# Tuning a minibinder against a HIT domain-containing protein

The target is a HIT domain-containing protein from Pseudomonadota, possibly one domain of a longer chain: MTLNEALNDEGSAAPAADLPAGADTPVAEANCPLCATPGGDWVFNCSKFRVIEALDPEYPGFLRLIWNDHVREFSDLSREDRMLCMDAVVLLEQFVLRVFKADKANIATLGNVVPHLHWHVIPRFTDDKHFPAPVWATAKPGISLSPRQQLVLDSKPKWMQVLRAELHKAFPN

The starting design is a 66-residue minibinder: SMKQEIKYQVDSFKFIAKRFSLEYFEELLEKFKDFKKEIEDEDDLEFYKEALKEVEKILEEFKKRQ

Predicted complex (target, then binder):
């Protein structure tokens, strides 16, 4: 196929029937672990999404926002749902920076292993196991949790209450 | 407030019962029982006890649907 042939096909796009059912029709997949399970330690839900803590022993406070219905890509959401999703991701980022005193937040969808839309929000510290490398890089040898990471782990009942209250205030439906 | 936090947790059980397995409901229930440790005020503790009864009622209804 030449470039001209690809450009000329734009007007013959497949009908919407080939797309997953949109935001108006819930979709679940029988073999999807994020359809079948909450996906981690429970924090919050509203009608559209839920929030969990991933319980990663190297990254206390590693949060995930999980879309409730099975949607593969972020662009499969309606514009309204995309904006709602990003507002929630921003709330999680700001919480991680403010409450955990993280030096950065890493934000990613990824999803190769579980192609159900979810967002990773990872508190990063300059003395964490991988900094400045991504969390999937080779870990630094001999590193235990940093003092701020240990505080996140030790204060979980308190920050869970705060996070839950902030999410319910921002997303009451 | 502590009463609002307890209410939020009860509402999570309603969501879990609609979407997920009994195993995950029971895991969340154990955490809700452990949450009692965070409650100091006597009125809040009484509110929690009533909320726990509500969650246990949701659990029994969930078990009937299995």
């Amino acid at each position: 196929m030449t470039l001209n042939e690809a450009l000329n096909d734009e007007g013959s796009a497949a009908p919407a029937a080939d797309l997953p059912a949109g935001a108006d029709t819930p979709v679940a997949e029988a073999n999807c672990p994020l359809c079948a399970t909450p996906g981690g330690d429970w924090v919050f839900n509203c009608s559209k999404f839920r929030v969990i803590e991933a319980l990663d022993p190297e990254y206390p406070g590693f949060l995930r926002l999980i879309w409730n219905d099975h949607v593969r890509e972020f662009s499969d959401l309606s514009r309204e749902d995309r904006m709602l999703c990003m507002d929630a991701v921003v709330l999680l980022e700001q919480f991680v920076l403010r409450v955990f005193k993280a030096d950065k937040a890493n934000i990613a969808t990824l999803g190769n292993v579980v192609p159900h839309l979810h967002w990773h929000v990872i508190p990063r510290f300059t003395d964490d196991k991988h900094f400045p490398a991504p969390v999937w890089a080779t870990a630094k040898p001999g590193i235990s949790l940093s003092p701020r990471q240990q505080l996140v782990l030790d204060s979980k009942p308190k920050w869970m209450q705060v996070l839950r209250a902030e999410l319910h205030k921002a997303f009451p439906n | 407030s502590m009463k609002q936090e307890i209410k939020y947790q009860v509402d999570s059980f309603k969501f879990i019962a609609k979407r997920f397995s009994l195993e995950y409901f029971e895991e969340l229930l154990e955490k809700f029982k452990d949450f009692k440790k965070e409650i100091e005020d006597e009125d809040d503790l009484e509110f929690y006890k009533e909320a726990l009864k509500e969650v246990e009622k949701i659990l029994e209804e969930f078990k009937k649907r299995q």

The site centers on target strands carrying Asp41, Trp42, Phe44 and Asn45. It extends to the Ala36–Pro38 stretch, a loop with Asn68 and Asp69, and a helical face presenting Gln161, Arg164 and His168. The binder meets this surface with its first two helices and the loop between them.

All structures and binding effects here are computed, not measured. Each design is built from, and compared with, the best one so far, called the working design.

## 1. Tyr8→Gln

Tyr8, on the binder's first helix, rests against target Arg164 and His168. Replacing it with glutamine gives a much poorer predicted binder. Gln8 keeps the His168 contact but loses Arg164, suggesting that a polar amide covers this patch less well than a ring.

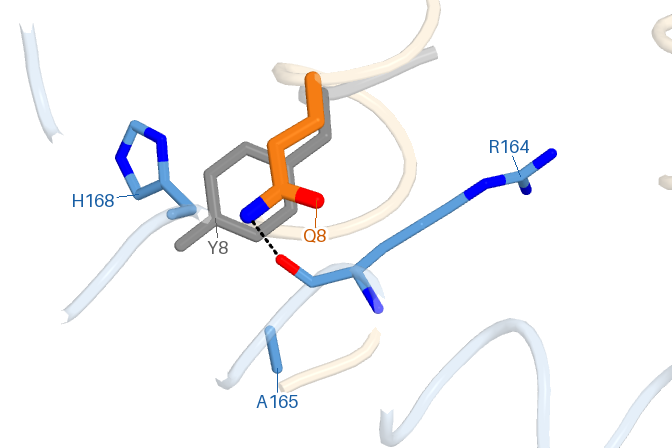
Tyr8→Gln, with the old side chain in gray, the new one in orange, and target Arg164, Ala165 and His168 in blue. Throughout, dashed lines are the polar contacts of just the one model drawn; a bond that most other predictions lack is treated as absent in the text.

## 2. Tyr8→Met

The same tyrosine, lying on target Arg164 and His168, now becomes methionine. This is predicted to be very harmful. The binder cannot be placed reliably, so its new contacts are unknown, but hydrophobic character alone seems insufficient here.

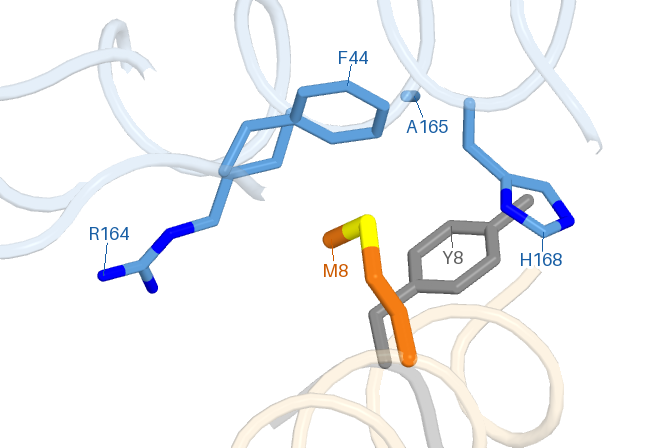
Tyr8→Met beside target Phe44, Arg164, Ala165 and His168.

## 3. Glu5→Leu

On the first helix, binder Glu5 touches target Gln161 and forms a salt bridge with Arg164. With leucine there, the design is a far poorer predicted binder, and its position on the target is uncertain. Leucine cannot pair with arginine's positive charge, a likely reason for the drop.

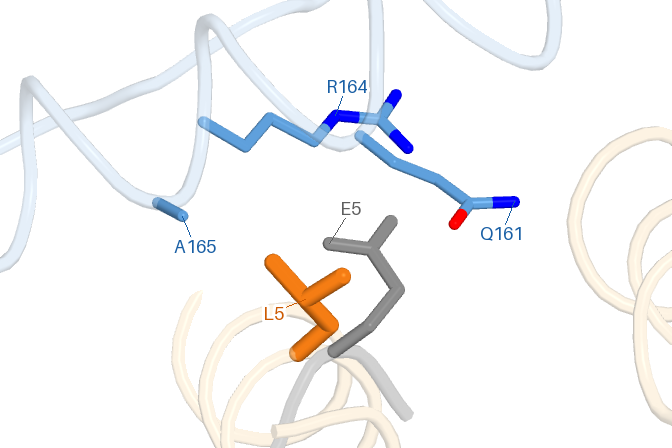
Leucine replacing binder Glu5, near target Gln161, Arg164 and Ala165.

## 4. Gln9→Trp/Ser12→Leu/Phe20→Asp

Binder Gln9 grazes target Arg164, and Ser12 hydrogen-bonds to target Trp42. Phe20, in the binder's loop, sits against target Ala36, Thr37, Pro38 and Arg50. Together the three mutations are predicted to be very harmful, and no dependable model of the complex emerges. Added bulk, a lost hydroxyl and a charge in place of a ring could each contribute.

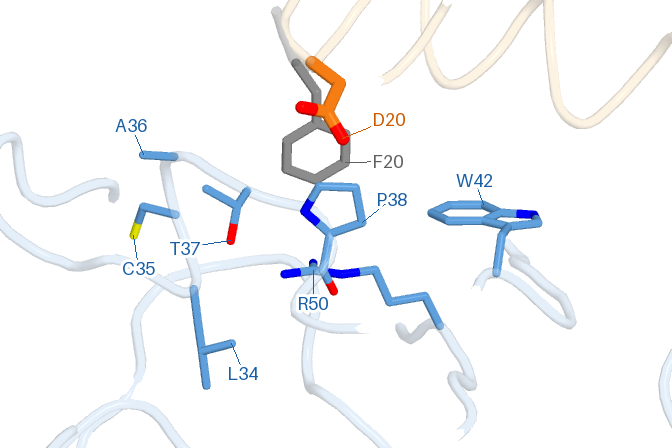
Phe20→Asp overlaid on the working design's pose, with target Leu34–Pro38, Trp42 and Arg50.

## 5. Lys31→His

From the binder's second helix, Lys31 forms a salt bridge with target Asp41. Histidine makes this a much poorer predicted binder, with no clear bound arrangement. Being shorter and mostly uncharged at neutral pH, it probably cannot sustain the pairing.

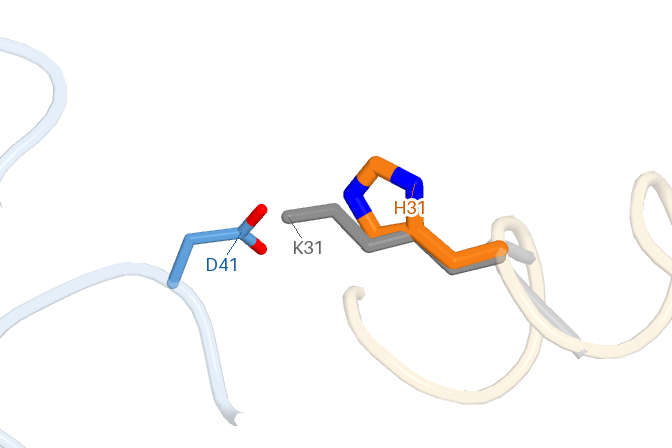
Lys31→His near target Asp41, superimposed on the working design's pose.

## 6. Tyr8→Asp/Gln9→Arg/Phe20→Tyr

Binder Tyr8 contacts target Arg164 and His168, Gln9 brushes that same arginine, and Phe20 covers the patch around target Pro38. The combination is predicted to be strongly harmful, and its contacts cannot be read with confidence. New charges on the first helix may be responsible, or tyrosine's extra hydroxyl may fit badly.

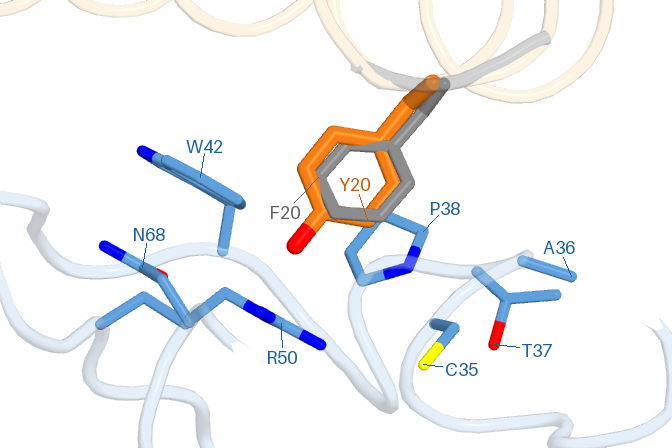
Phe20→Tyr laid onto the working design's pose, among target Cys35–Pro38, Trp42, Arg50 and Asn68.

## 7. Gln4→Glu/Ala17→Ser/Phe20→Gly

Binder Gln4 and Ala17 have no lasting contact with the target, whereas Phe20 lies on target Ala36–Pro38 and Arg50. The result is a far poorer predicted binder that finds no convincing placement. Losing the ring is the obvious suspect, since glycine offers no side chain and loosens the backbone, though the other mutations may share the blame.

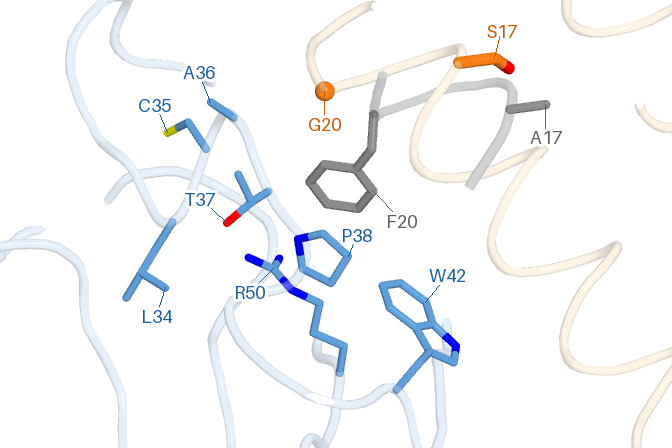
Ala17→Ser/Phe20→Gly with target Leu34–Pro38, Trp42 and Arg50.

## 8. Glu5→Asp

This mutation shortens binder Glu5, the partner of target Gln161 and Arg164, by one carbon. It is predicted to be helpful, and Asp5 enters the working design.

Aspartate keeps both the Gln161 contact and the Arg164 salt bridge, while binder Gln9 now settles against that arginine. Set beside the leucine result, this suggests that the negative charge matters and that a shorter reach allows a closer local fit.

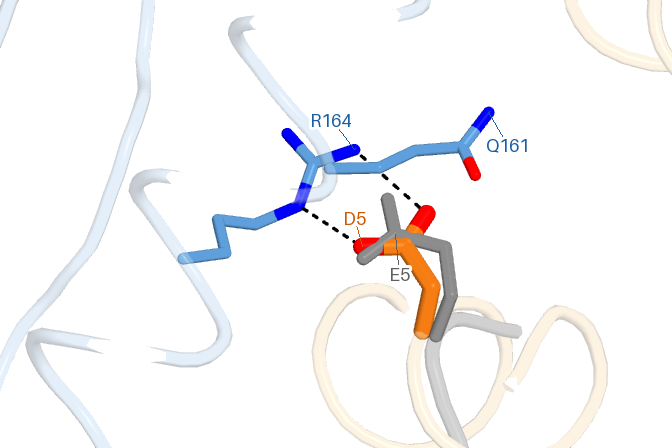
Glu5→Asp facing target Gln161 and Arg164.

## 9. Glu38→Gln

Glu38, on the binder's second helix, leans on target Pro157. Swapping its acid for an amide yields a poorer predicted binder. Gln38 still touches the proline, so the contacts do not explain the decline.

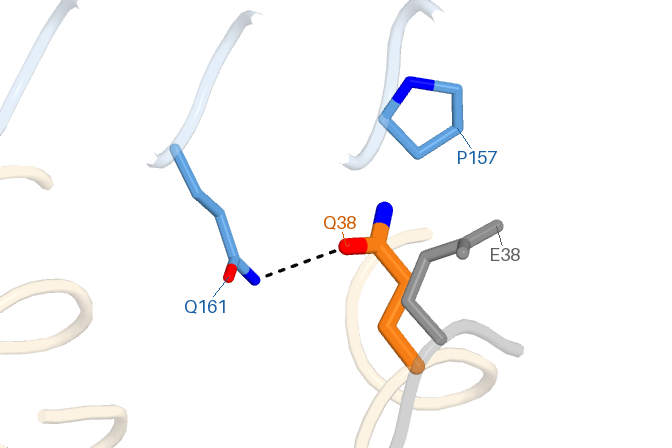
Glu38→Gln next to target Pro157 and Gln161.

## 10. Phe20→Glu/Phe35→Leu/Glu38→Phe

In the working design, Phe20 contacts target Ala36–Pro38 and Trp42. Binder Phe35 meets target Gln161, and binder Glu38 meets target Pro157. Changing all three is predicted to be very harmful and leaves the bound geometry unresolved. A charge at position 20 probably suits that largely nonpolar patch badly, but its effect is not isolated.

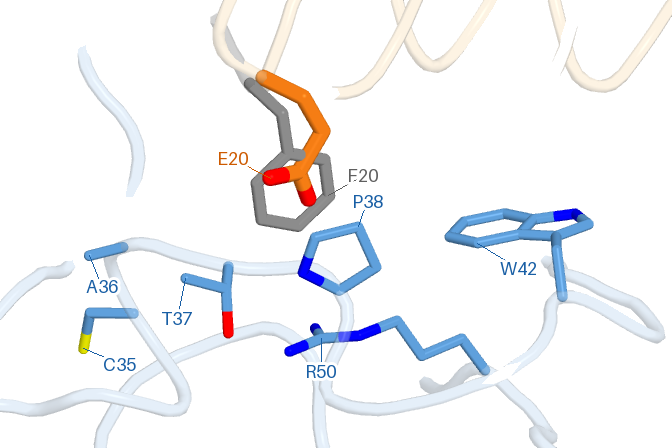
Phe20→Glu overlaid on the working design's pose, with target Cys35–Pro38, Trp42 and Arg50.

## 11. Phe20→Asn

Here only binder Phe20 changes, giving up the ring that covers target Ala36–Pro38 and Trp42. The design is a much poorer predicted binder and cannot be positioned reliably. One mutation at this position is therefore enough, probably because a small polar side chain cannot replace the ring's broad nonpolar surface.

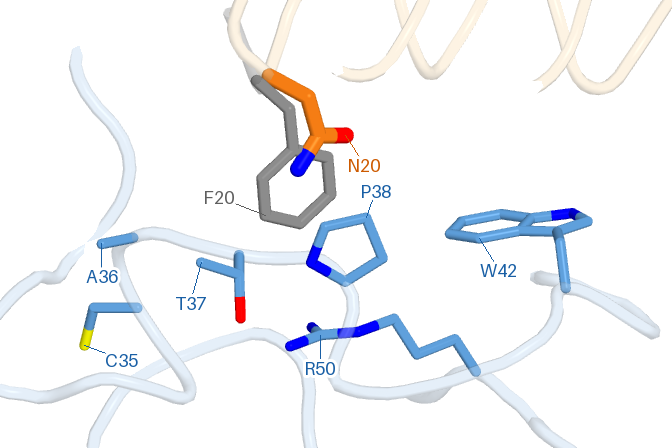
Phe20→Asn set on the working design's pose, beside target Cys35–Pro38, Trp42 and Arg50.

## 12. Arg19→Ile

At the end of the binder's first helix, Arg19 touches target Asn68 and forms a salt bridge with Asp69. Isoleucine is predicted to be very harmful. There is no trustworthy complex to inspect, but a short hydrocarbon side chain seems a poor partner for this polar, acidic loop.

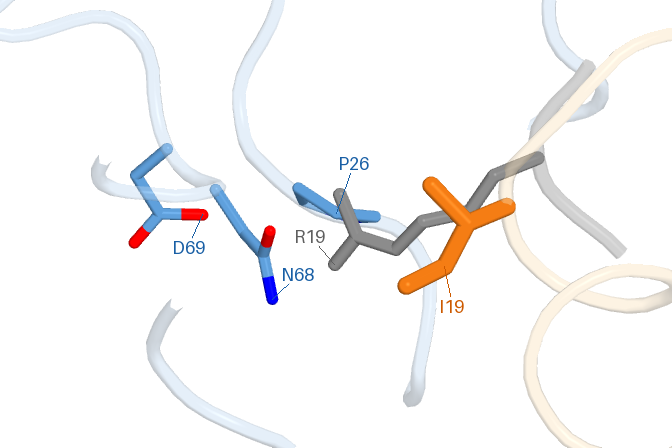
Arg19→Ile with target Pro26, Asn68 and Asp69.

## 13. Leu28→Pro

Leu28, within the binder's second helix, only skims target Trp42 in the working design. Proline produces a far poorer predicted binder.

Pro28 has no stable target contact, and binder Ser12 loses its hydrogen bond to Trp42. Binder Lys31 presses against target Asp41 but also approaches the like charge of target Lys156. Proline lacks the backbone NH that a helix relies on, so distortion could explain these wider effects.

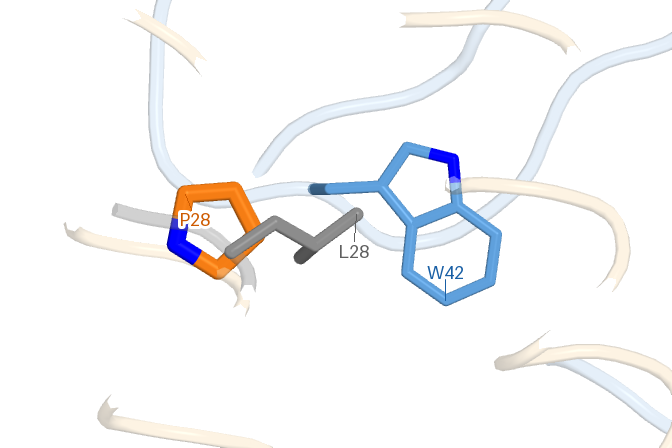
Leu28→Pro beside target Trp42.

## 14. Phe20→Gln

Glutamine now replaces the binder ring lying on target Ala36–Pro38 and Trp42. The mutation is predicted to be strongly harmful, with no well-defined complex. Glutamine reaches farther than asparagine yet also fails, which points to side-chain chemistry and shape more than length.

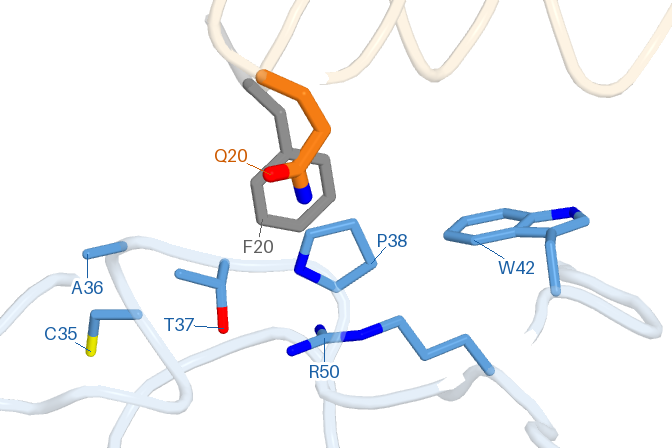
Phe20→Gln superimposed on the working design's pose, near target Cys35–Pro38, Trp42 and Arg50.

## 15. Tyr8→Ile/Asp11→Glu/Phe13→Leu

All three positions lie on the binder's first helix. Tyr8 touches target Arg164 and His168, while Asp11 and Phe13 have no consistent target partner. This design is a better predicted binder, and all three mutations join Asp5 in the working design.

Ile8 keeps both of tyrosine's contacts and adds target Phe44. Glu11 grazes target Asn45, Leu13 stays out of the interface, and binder Ser12 gains a hydrogen bond to Asn45. Compact, branched isoleucine may fit where flexible methionine and polar glutamine do not, although the gain belongs to the trio as a whole.

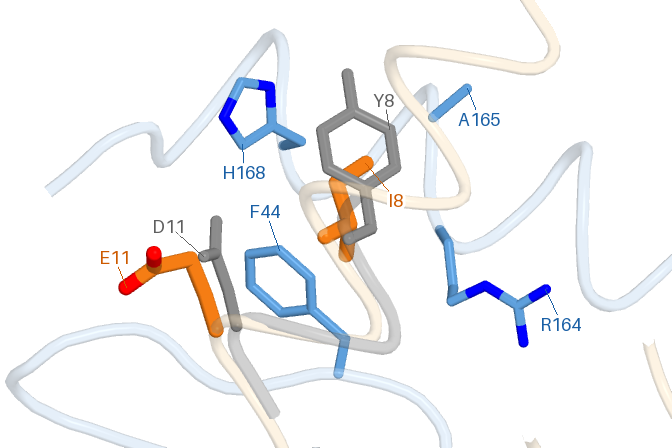
Tyr8→Ile/Asp11→Glu with target Phe44, Arg164, Ala165 and His168.

## 16. Phe15→Asn

Phe15, on the binder's first helix, spans target Trp42, Asn45 and Asn68. Asparagine in its place is predicted to be very harmful.

Asn15 retains only the Asn45 contact, and the binder shifts. Its Ser12 trades hydrogen bonds with target Trp42 and Asn45 for one to the Asn45 backbone. Binder Phe20 leaves Trp42 as binder Gln9 moves onto it. The Phe15 ring seems to hold the surrounding interface in register.

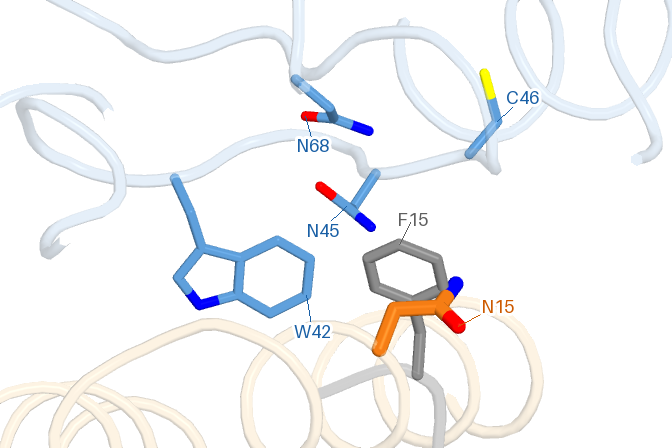
Phe15→Asn among target Trp42, Asn45, Cys46 and Asn68.

## 17. Tyr24→Asn

Early in the binder's second helix, Tyr24 lies against target Thr37 and Pro38. With asparagine, the design is a much better predicted binder and becomes the working design.

Asn24 touches only Pro38, while binder Phe20 regains contact with target Arg50. Removing a bulky neighbor may let the phenylalanine seat more fully, so a residue that touches less can still serve the interface better.

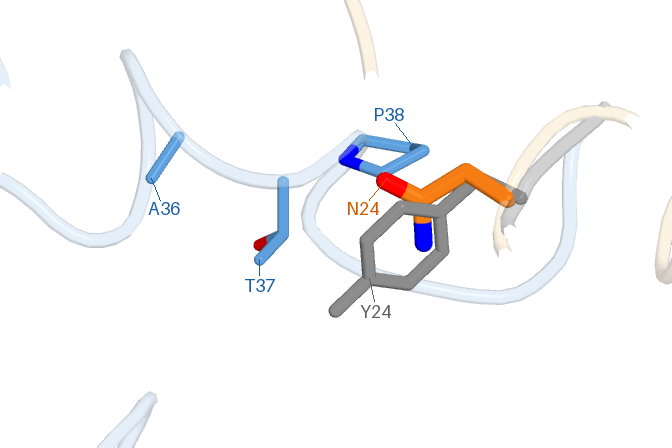
Tyr24→Asn beside target Ala36, Thr37 and Pro38.

## 18. Ile16→Val/Arg19→Asn/Phe20→Trp

Binder Ile16 rests on target Trp42, and Arg19 by now only brushes target Cys35, Asn68 and Asp69. Binder Phe20 covers target Ala36–Pro38, Trp42 and Arg50. Mutating the three together gives a far poorer predicted binder.

Val16 still touches Trp42, while Asn19 has no regular target contact. Trp20 keeps phenylalanine's partners and adds hydrogen bonds to the backbone of target Cys35 and Thr37, and binder Lys31 gains packing against target Asp41. These contacts do not readily explain so large a drop, and no single mutation can be blamed.

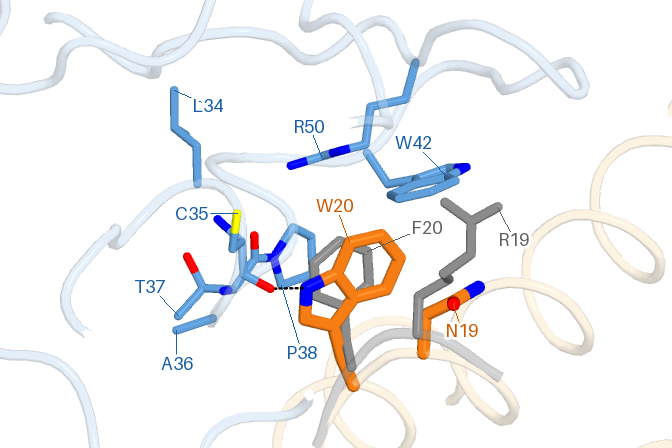
Arg19→Asn/Phe20→Trp with target Leu34–Pro38, Trp42 and Arg50.

## The final design

Design 17 is the best overall, and a far better predicted binder than the start. It carries Glu5→Asp/Tyr8→Ile/Asp11→Glu/Phe13→Leu/Tyr24→Asn, and its interface is modelled with confidence.

Its sequence is: SMKQDIKIQVESLKFIAKRFSLENFEELLEKFKDFKKEIEDEDDLEFYKEALKEVEKILEEFKKRQ

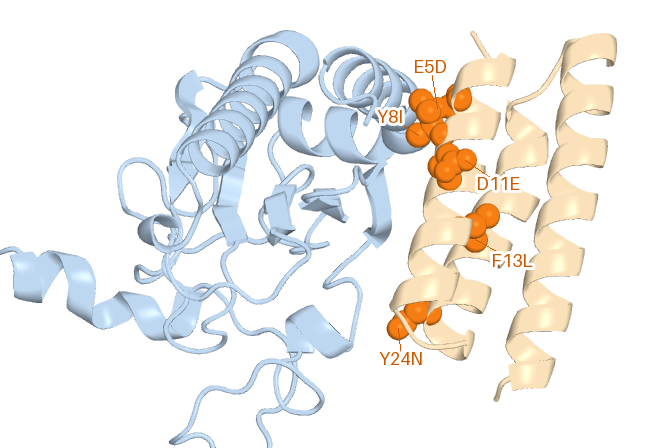
The whole final complex, with the target in pale blue, the binder in pale orange and side chains that differ from the start as orange spheres.

## What this target wants from a binder

The predictions favor nonpolar cover around target Trp42, supplied by binder Phe15, Ile16, Phe20 and Leu28, with Ser12 hydrogen-bonding to target Trp42 and Asn45. The evidence is clearest for the two phenylalanines, where single changes to polar amides are predicted to be very harmful. Tyrosine and tryptophan at binder position 20 appear only alongside other mutations, so their own effects remain open. Nearby, at position 24, small asparagine is strongly favored over tyrosine.

Along the target's helical face, the predictions favor an acid at binder position 5, preferably aspartate, to pair with target Arg164. Isoleucine at position 8, introduced with Glu11 and Leu13, appears to suit the patch formed by target Phe44, Arg164 and His168. Binder Lys31 opposite target Asp41 is worth keeping, as is binder Glu38. Arginine is preferred to isoleucine at position 19, although its contacts are faint in the final model.

The changes to avoid, by these predictions, are removing those charges, stripping the rings from positions 15 and 20, placing glutamine or methionine at position 8, and putting proline inside the second helix.